# Nanobody design review: the AmpD interface

The surface this nanobody covers is built mostly from loops, with a helical stretch and the end of a strand alongside, and it mixes hydrophobic side chains with exposed backbone groups. It belongs to AmpD, a 1,6-anhydro-N-acetylmuramyl-L-alanine amidase from Pseudomonadota. All structures and binding effects described here were computed, and none has been tested by experiment.

Target sequence: MPIDQGWLEGARRLVSPNQDVRPEGEISLLVLHSISLPPGQFSGDAIERLFTNRLDAEAHPYFAAISGLRVSAHLLIRRDGGCVQFVPFTARAWHAGRSWWRDGQRWRRALNDFSVGIELEGMR

Starting nanobody: QVQLQESGGGSVQPGGSLTLSCAASGYTDSIYAVGWFRQAPGKENEGVAAINFRDGKTTYADSVKGRFTISRDNAKDTVYLRMNSLKPEDTAIYYCASLSVDDDTNSLDDYWGQGTQVTVSS

This is the structural model for those sequences.
Amino acid sequence: MPIDQGWLEGARRLVSPNQDVRPEGEISLLVLHSISLPPGQFSGDAIERLFTNRLDAEAHPYFAAISGLRVSAHLLIRRDGGCVQFVPFTARAWHAGRSWWRDGQRWRRALNDFSVGIELEGMR
Amino acid sequence: QVQLQESGGGSVQPGGSLTLSCAASGYTDSIYAVGWFRQAPGKENEGVAAINFRDGKTTYADSVKGRFTISRDNAKDTVYLRMNSLKPEDTAIYYCASLSVDDDTNSLDDYWGQGTQVTVSS
């Protein structure tokens, strides 16, 4: 799939406010996450609402508990194969915060700065 | 990486009580929230109760308000669901699930237990 200014042409674009500037511009790591929201449910748009700060706190007790959360990923791949892009690959998404990565002989932190985050709709 | 283990399920008469436990292990400092969910045969997964680990606030589904209490024992990284006045419609497999978040920048992963059966019948 072609990429145009950091956006996949084949993905549905749903811009997230939960992004900022990559401090160094480096993109050298791919991070895969799994998610379902509510946990165990694979229909509806709750993940999209979470990543765009539109989660309905009254729709589910779990949503009320997490409605203050400000997170994103670059891509969501749904169980039906649908692909949603929230953040251009050139920008920093908020998916891996204080996480660590070993680059050969050293540890790197702040994976958001240099990675692309992909959420796969599914259970562990 | 967080692991969750449910326990405490079983069979009980209507009006009875059970307490479920969700024991968390691994990188539990990252846990932002824990929820209890249930799946009855032929029904969709239903959220039951949740607790926010940052401020301790609890939330409940209307169907269980006043009967169920979610709580946390910080010393054991264990979340409890105390279920009182149980009804046949509470029969389900109960699951706990957690959401983990970094302190500063909000990374997101969910984790699940395997489920524990609760059966309420006369």

Residues are numbered sequentially along each chain, not by an antibody scheme. Every swap was made in the nanobody, and each candidate was built from and compared with the incumbent, the best design up to that point.

## 1. Thr59→Tyr

With Thr59→Tyr, the starting design was predicted to be outperformed as a binder. In CDR2, threonine had touched AmpD's Pro61 and Ala64 and hydrogen-bonded to the Pro61 backbone. Tyrosine gave up that bond but also reached AmpD's Ala65, suggesting that a broad ring suits these small nonpolar residues. Although framework Trp112 lost contact with AmpD's Pro39, this candidate became the incumbent.

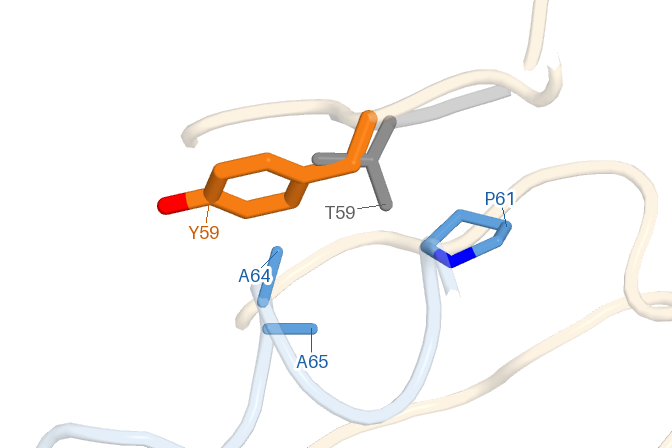
Thr59→Tyr beside AmpD's Pro61, Ala64 and Ala65, with the old side chain gray, the new one orange and target residues blue. These views use one predicted model apiece and draw its polar contacts as dashes; the discussion ignores those that don't recur across predictions.

## 2. Thr105→Lys/Ser107→Pro

The Thr105→Lys/Ser107→Pro candidate was predicted to bind about as tightly as the incumbent. In CDR3, Lys105 found AmpD's Trp94, whereas threonine had only grazed the target. Pro107 still touched AmpD's His95 but lacked serine's hydrogen bonds to the His95 and Gly97 backbone, and nearby CDR3 packing thinned. Gains and losses may have cancelled, and neither swap was kept.

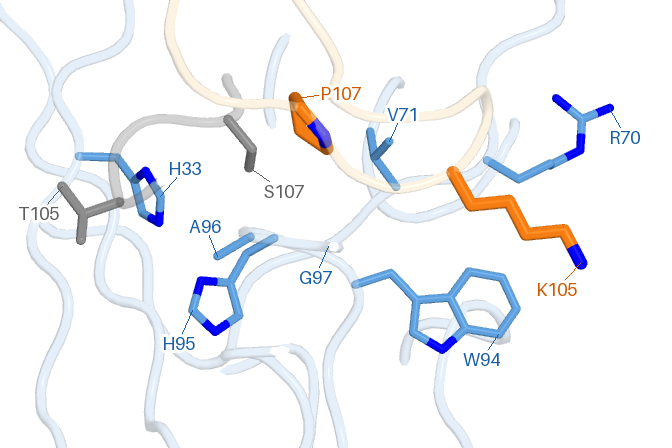
Thr105→Lys/Ser107→Pro near AmpD's Trp94, His95, Ala96 and Gly97.

## 3. Tyr32→Gln/Asn52→Leu

For Tyr32→Gln/Asn52→Leu, predicted affinity fell sharply. Tyr32 in CDR1 had rested against AmpD's Ile66 and Leu69, while Asn52 in CDR2 had hydrogen-bonded to the backbone of AmpD's Ala65. Glutamine offers little hydrophobic surface, and leucine's side chain cannot make that bond. The candidate could not be placed reliably, so either loss may have mattered; it was dropped.

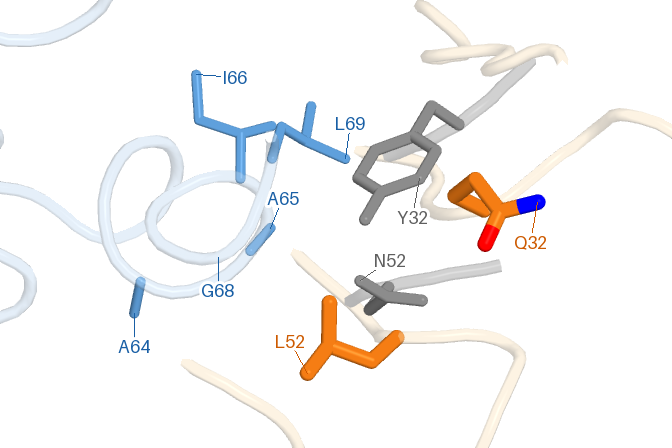
Tyr32→Gln/Asn52→Leu near AmpD's Ala65, Ile66 and Leu69.

## 4. Tyr32→Phe/Tyr59→Ser

Against the incumbent, Tyr32→Phe/Tyr59→Ser was predicted to make a poorer binder. Phenylalanine retained a ring at position 32, while serine removed the one covering AmpD's Pro61, Ala64 and Ala65. The latter was the larger chemical change, but the modelled pose was uncertain and the two effects could not be separated. Both tyrosines stayed.

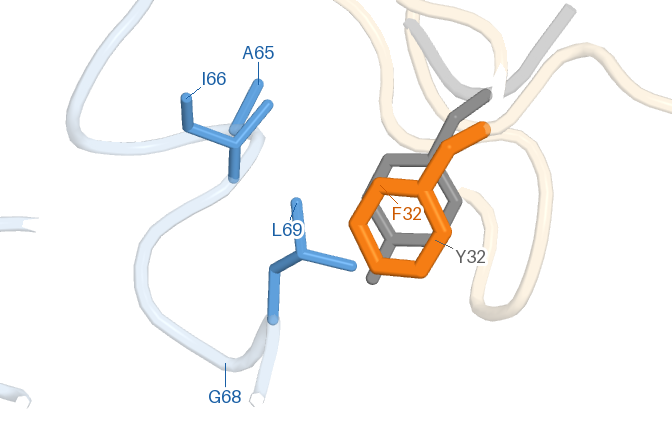
Tyr32→Phe beside AmpD's Ile66 and Leu69.

## 5. Ser107→Pro/Asp110→Gln

Ser107→Pro/Asp110→Gln was evaluated, and the computed effect on binding was favorable. Pro107 sat against AmpD's Ala96 without serine's hydrogen bonds. Gln110, also in CDR3, kept aspartate's contact with AmpD's Ile35 and its bond to the Ser36 backbone, but not the bond to that serine's side chain. The binder's Trp112 regained AmpD's Pro39. A stiffer loop or the removal of a charge may have helped, though neither swap was isolated. Both were carried forward.

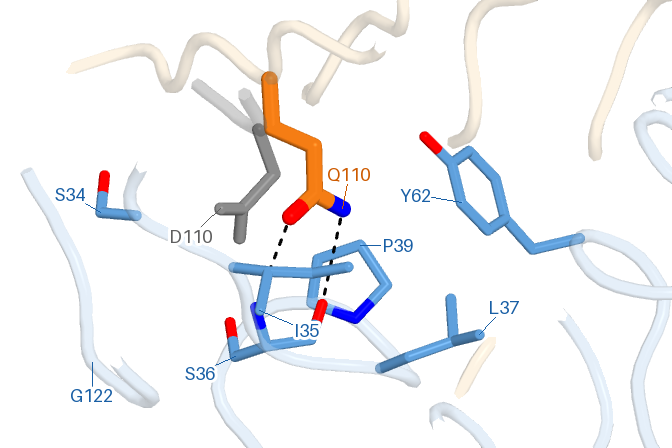
Asp110→Gln beside AmpD's Ile35, Ser36 and Pro39.

## 6. Ala50→Gln

With Ala50→Gln, the nanobody was expected to grip AmpD far worse. This CDR2 alanine had fitted against AmpD's Pro61 and Tyr62, and no trustworthy pose emerged once it was replaced. The site probably has too little room for a longer, polar side chain. Alanine was retained.

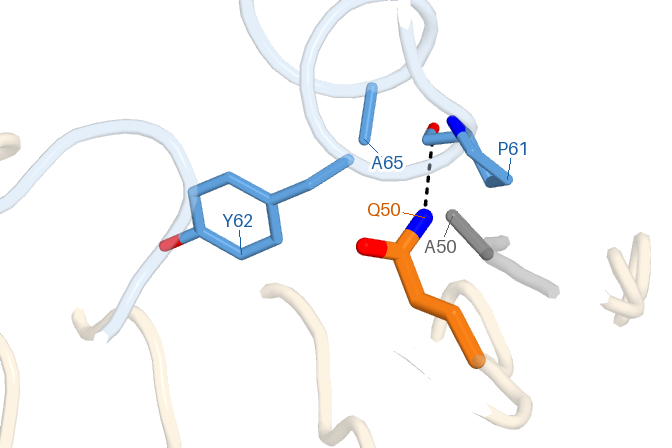
Ala50→Gln beside AmpD's Pro61, Tyr62 and Ala65.

## 7. Asn52→Phe/Asp109→Tyr

Asn52→Phe/Asp109→Tyr was predicted to leave the incumbent the better binder by a wide margin. Phenylalanine removed the side chain that bonded to AmpD's Ala65 backbone, and tyrosine added bulk where CDR3's Asp109 had only brushed AmpD's His33. The rejected candidate had no dependable pose. Its resemblance to candidate 3 pointed toward the loss of Asn52, although that residue was never swapped alone.

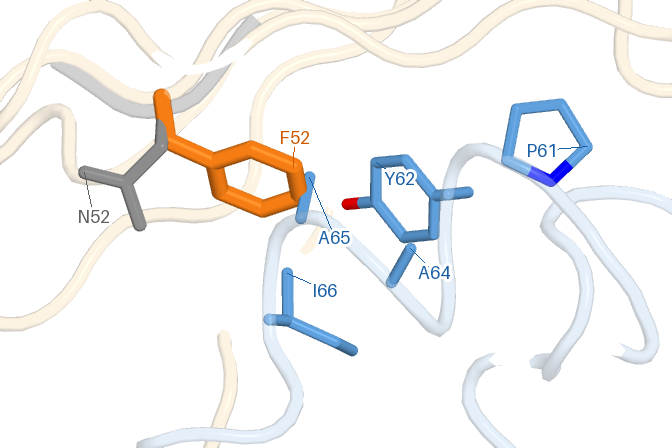
Asn52→Phe, laid onto the earlier design's pose, near AmpD's Ala64, Ala65 and Ile66.

## 8. Leu99→Met/Asn106→Gly

The Leu99→Met/Asn106→Gly candidate was predicted to bind more tightly than the incumbent. In CDR3, leucine had touched AmpD's Ile66 and Leu69; the more flexible methionine lay against Ile66 and Tyr62, with its backbone bonded to Tyr62. Gly106 made a backbone-to-backbone hydrogen bond with AmpD's Gly97, which the binder's Asp103 now also touched. Removing the lightly engaged asparagine side chain may have let the loops draw closer. The pair shared the credit and was adopted.

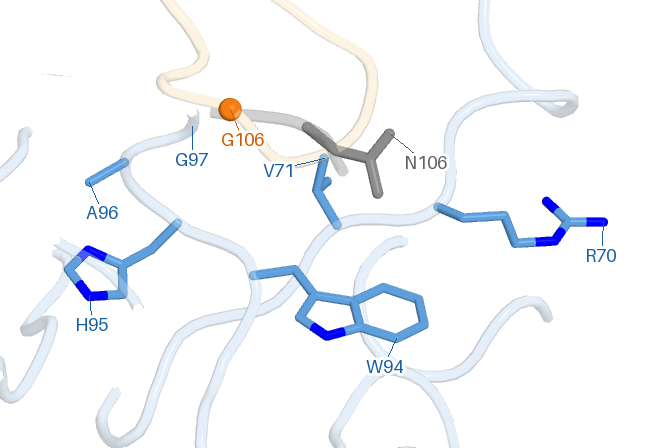
Asn106→Gly beside AmpD's Val71, His95, Ala96 and Gly97.

## 9. Thr105→Arg

For Thr105→Arg, predicted affinity held steady. By now Thr105 lay against AmpD's Trp94 and bonded backbone to backbone with His95, Ala96 and Gly97. Arginine preserved all of this, as might be expected of contacts made largely by the main chain. A bond to AmpD's Asn112 disappeared, as did the salt bridge from the binder's Asp103 to AmpD's Arg98. The incumbent stood.

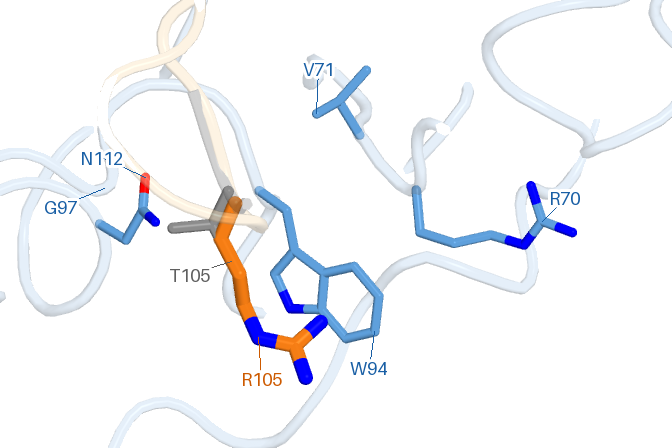
Thr105→Arg near AmpD's Trp94, Gly97 and Asn112.

## 10. Val101→Ile/Thr105→Arg

Against the incumbent, Val101→Ile/Thr105→Arg was predicted to make a better binder. Ile101 in CDR3 met AmpD's Leu69 as valine had, with slightly more hydrophobic surface to offer. Arg105 kept its position's earlier contacts and this time bonded through its backbone to AmpD's Asn112, while the binder's Trp112 lost AmpD's Pro39. Since arginine alone had been neutral, the gain probably came from isoleucine or from the combination. Both were kept.

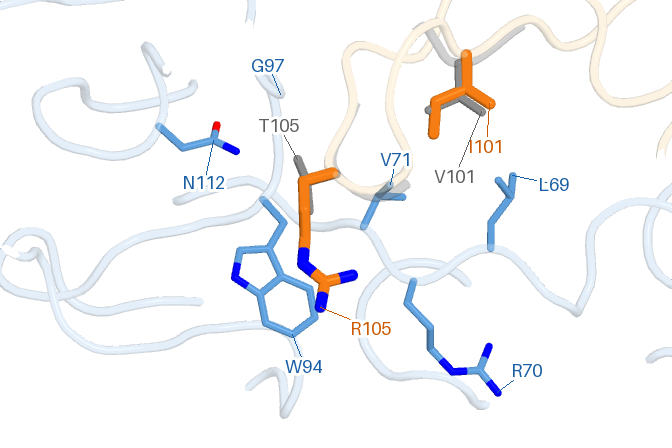
Val101→Ile/Thr105→Arg near AmpD's Leu69, Trp94, Gly97 and Asn112.

## 11. Asp104→Trp

Asp104→Trp was assessed, and its computed effect on binding was unfavorable. The CDR3 aspartate had only skimmed AmpD's Arg70 and Val71, and tryptophan found no lasting partner. The pose shifted: the binder's Ala33, Asp103 and Arg105 lost packing against AmpD's Ala65, Gly97 and Trp94, respectively, though its Trp112 recovered Pro39. The large ring seemed to disturb its neighbors, and it was discarded.

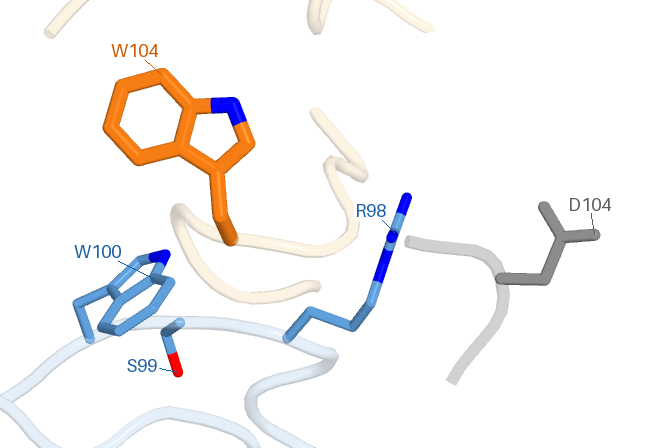
Asp104→Trp near AmpD's Arg98, Ser99 and Trp100, with the old binder laid onto the new pose.

## 12. Asp104→Glu/Gly106→Phe

With Asp104→Glu/Gly106→Phe, the modelled grip on AmpD weakened. Glutamate kept the charge but made no stable contact, and phenylalanine only grazed AmpD's Val71 and Ala96. The binder's Arg105 lost its backbone bond to AmpD's His95, and its Ala33 and Asp103 again lost packing. Extra length or bulk plausibly unsettled this close-fitting stretch. Neither swap was retained.

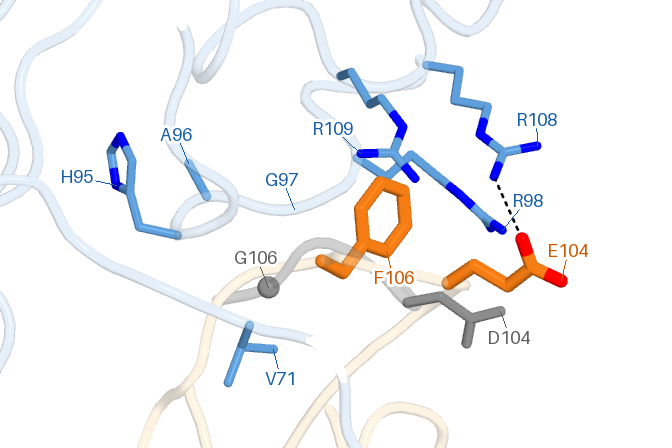
Asp104→Glu/Gly106→Phe near AmpD's Val71, His95, Ala96 and Arg98.

## 13. Tyr32→Trp/Pro107→Arg

Tyr32→Trp/Pro107→Arg was predicted to leave the incumbent the stronger binder. Tryptophan still covered AmpD's Ile66 and Leu69, and added Gly68 and a bond to the Ala65 backbone. Arg107 touched AmpD's Ala96 as proline had. However, the binder's Arg105 lost its backbone bonds to AmpD's His95 and Ala96, and its Ala50 lost Pro61. Either a looser CDR3 or the larger ring could have been responsible. The pair was set aside.

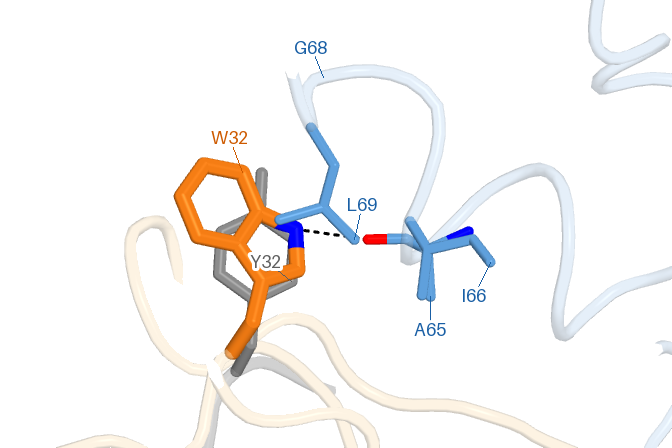
Tyr32→Trp beside AmpD's Ala65, Ile66, Gly68 and Leu69.

## 14. Arg105→Gly/Gln110→Glu

The Arg105→Gly/Gln110→Glu candidate was predicted to bind less tightly than the incumbent. Glu110 added contacts with AmpD's Ser36 and Pro39, but Gly105 merely brushed His95, losing the Trp94 packing and the backbone bonds. The binder's Asp103 and Leu108 also lost packing. Threonine and arginine had both supported those bonds, so glycine may have been too flexible to hold the loop, though the new charge could also have contributed. The incumbent remained.

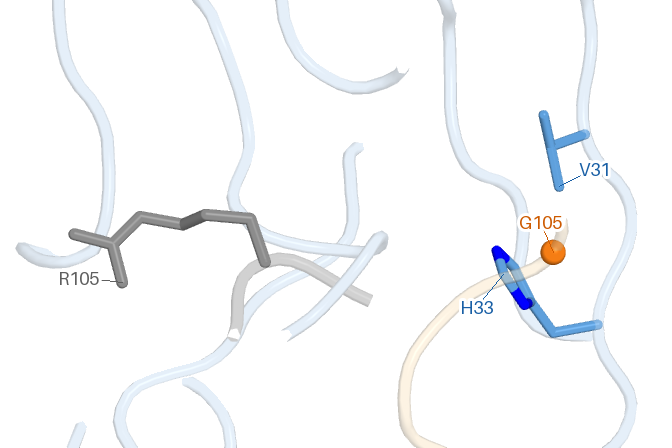
Arg105→Gly, with the old binder laid onto the new pose and AmpD's Val31 and His33 drawn.

## 15. Tyr32→Arg

For Tyr32→Arg, predicted affinity dropped steeply. Arginine lost AmpD's Ile66 and scarcely reached Leu69, and the return of the binder's Trp112 to AmpD's Pro39 did not compensate. This lone swap suggested that a flexible, charged side chain cannot replace the ring on this hydrophobic patch. Tyrosine stayed.

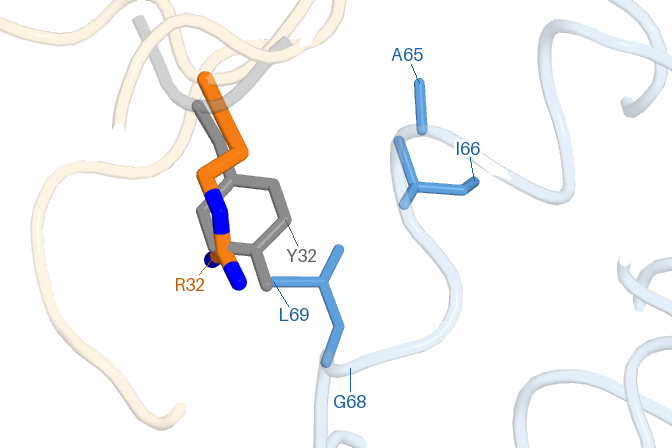
Tyr32→Arg beside AmpD's Ile66 and Leu69.

## 16. Ala33→Tyr

Against the incumbent, Ala33→Tyr was predicted to make a much poorer binder. The CDR1 alanine had sat directly against AmpD's Ala65, and the tyrosine candidate could not be positioned with confidence. As at position 50, crowding was the likely cause, and the swap was rejected.

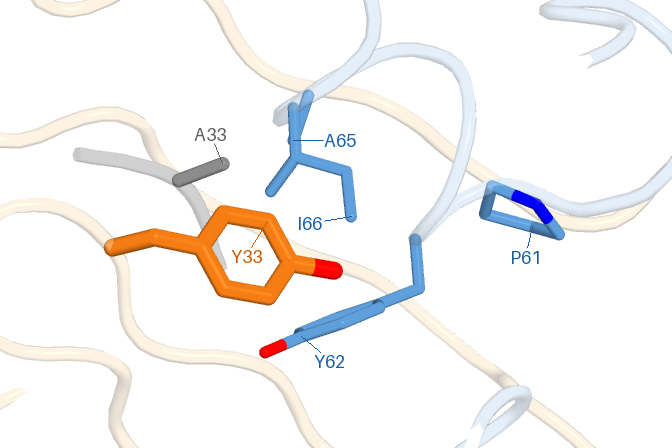
Ala33→Tyr near AmpD's Pro61, Tyr62, Ala65 and Ile66.

## 17. Tyr59→Pro/Gly106→Ala

Tyr59→Pro/Gly106→Ala was evaluated, and the computed effect on binding was unfavorable. Proline touched the same AmpD residues as tyrosine, and Ala106, like glycine, made only light contact. The binder's Ala33, Ala50 and Asp103 lost packing, while its Met99, Asp102 and Pro107 gained some. These mixed changes did not clearly explain the result, and neither swap was kept.

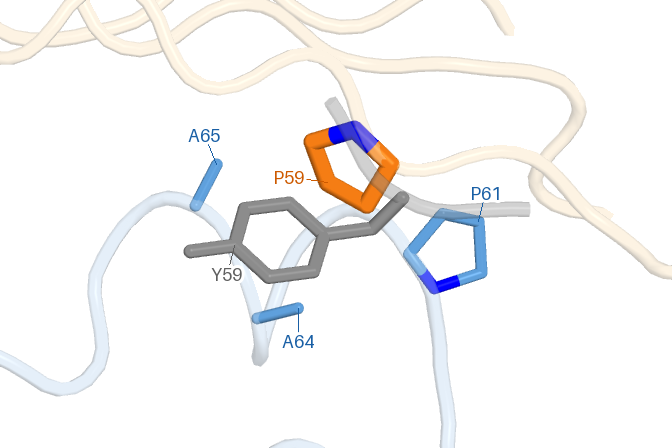
Tyr59→Pro beside AmpD's Pro61, Ala64 and Ala65.

## The resulting design

Candidate 10 was the best overall, with a confidently modelled interface and predicted binding far better than the starting design's. It carried Thr59→Tyr/Leu99→Met/Val101→Ile/Thr105→Arg/Asn106→Gly/Ser107→Pro/Asp110→Gln.

Final nanobody: QVQLQESGGGSVQPGGSLTLSCAASGYTDSIYAVGWFRQAPGKENEGVAAINFRDGKTYYADSVKGRFTISRDNAKDTVYLRMNSLKPEDTAIYYCASMSIDDDRGPLDQYWGQGTQVTVSS

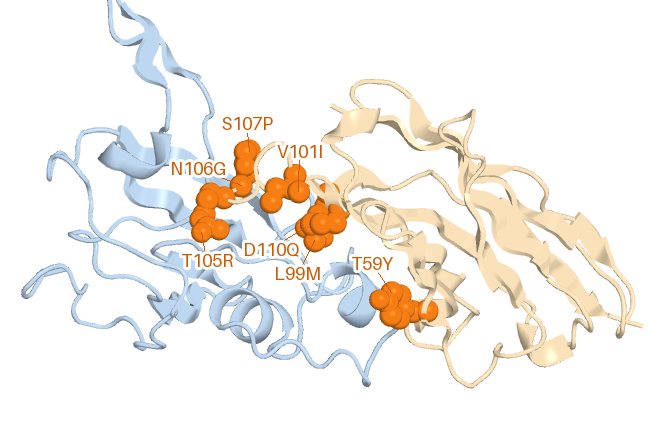
The whole final complex, with AmpD pale blue, the nanobody pale orange and side chains that differ from the start as orange spheres.

## What AmpD wants from a binder

The predictions favored nonpolar coverage of AmpD's surface from Pro61 to Leu69, supplied by the binder's Tyr32, Tyr59, Met99 and Ile101. Between these, they favored small side chains at binder positions 33 and 50, and probably Asn52 for its bond to AmpD's Ala65 backbone.

Along AmpD's Trp94 to Gly97, they favored a CDR3 shaped for backbone pairing, with threonine or arginine at 105, glycine at 106 and proline at 107. Gln110 bonded to AmpD's Ser36 backbone, and the binder's Asp103 and Asp109 formed salt bridges with AmpD's Arg98 and Arg124. Framework Phe37 lay against AmpD's Pro39, His60 and Tyr62 but was never varied.

The clearest things to avoid were arginine at binder position 32 and added bulk at 33, 50 or 104. Paired swaps also argued, less firmly, against hydrophobic replacements at 52, glycine at 105 and any side chain at 106. New local contacts were a poor guide when they came at the expense of CDR3's backbone pairing.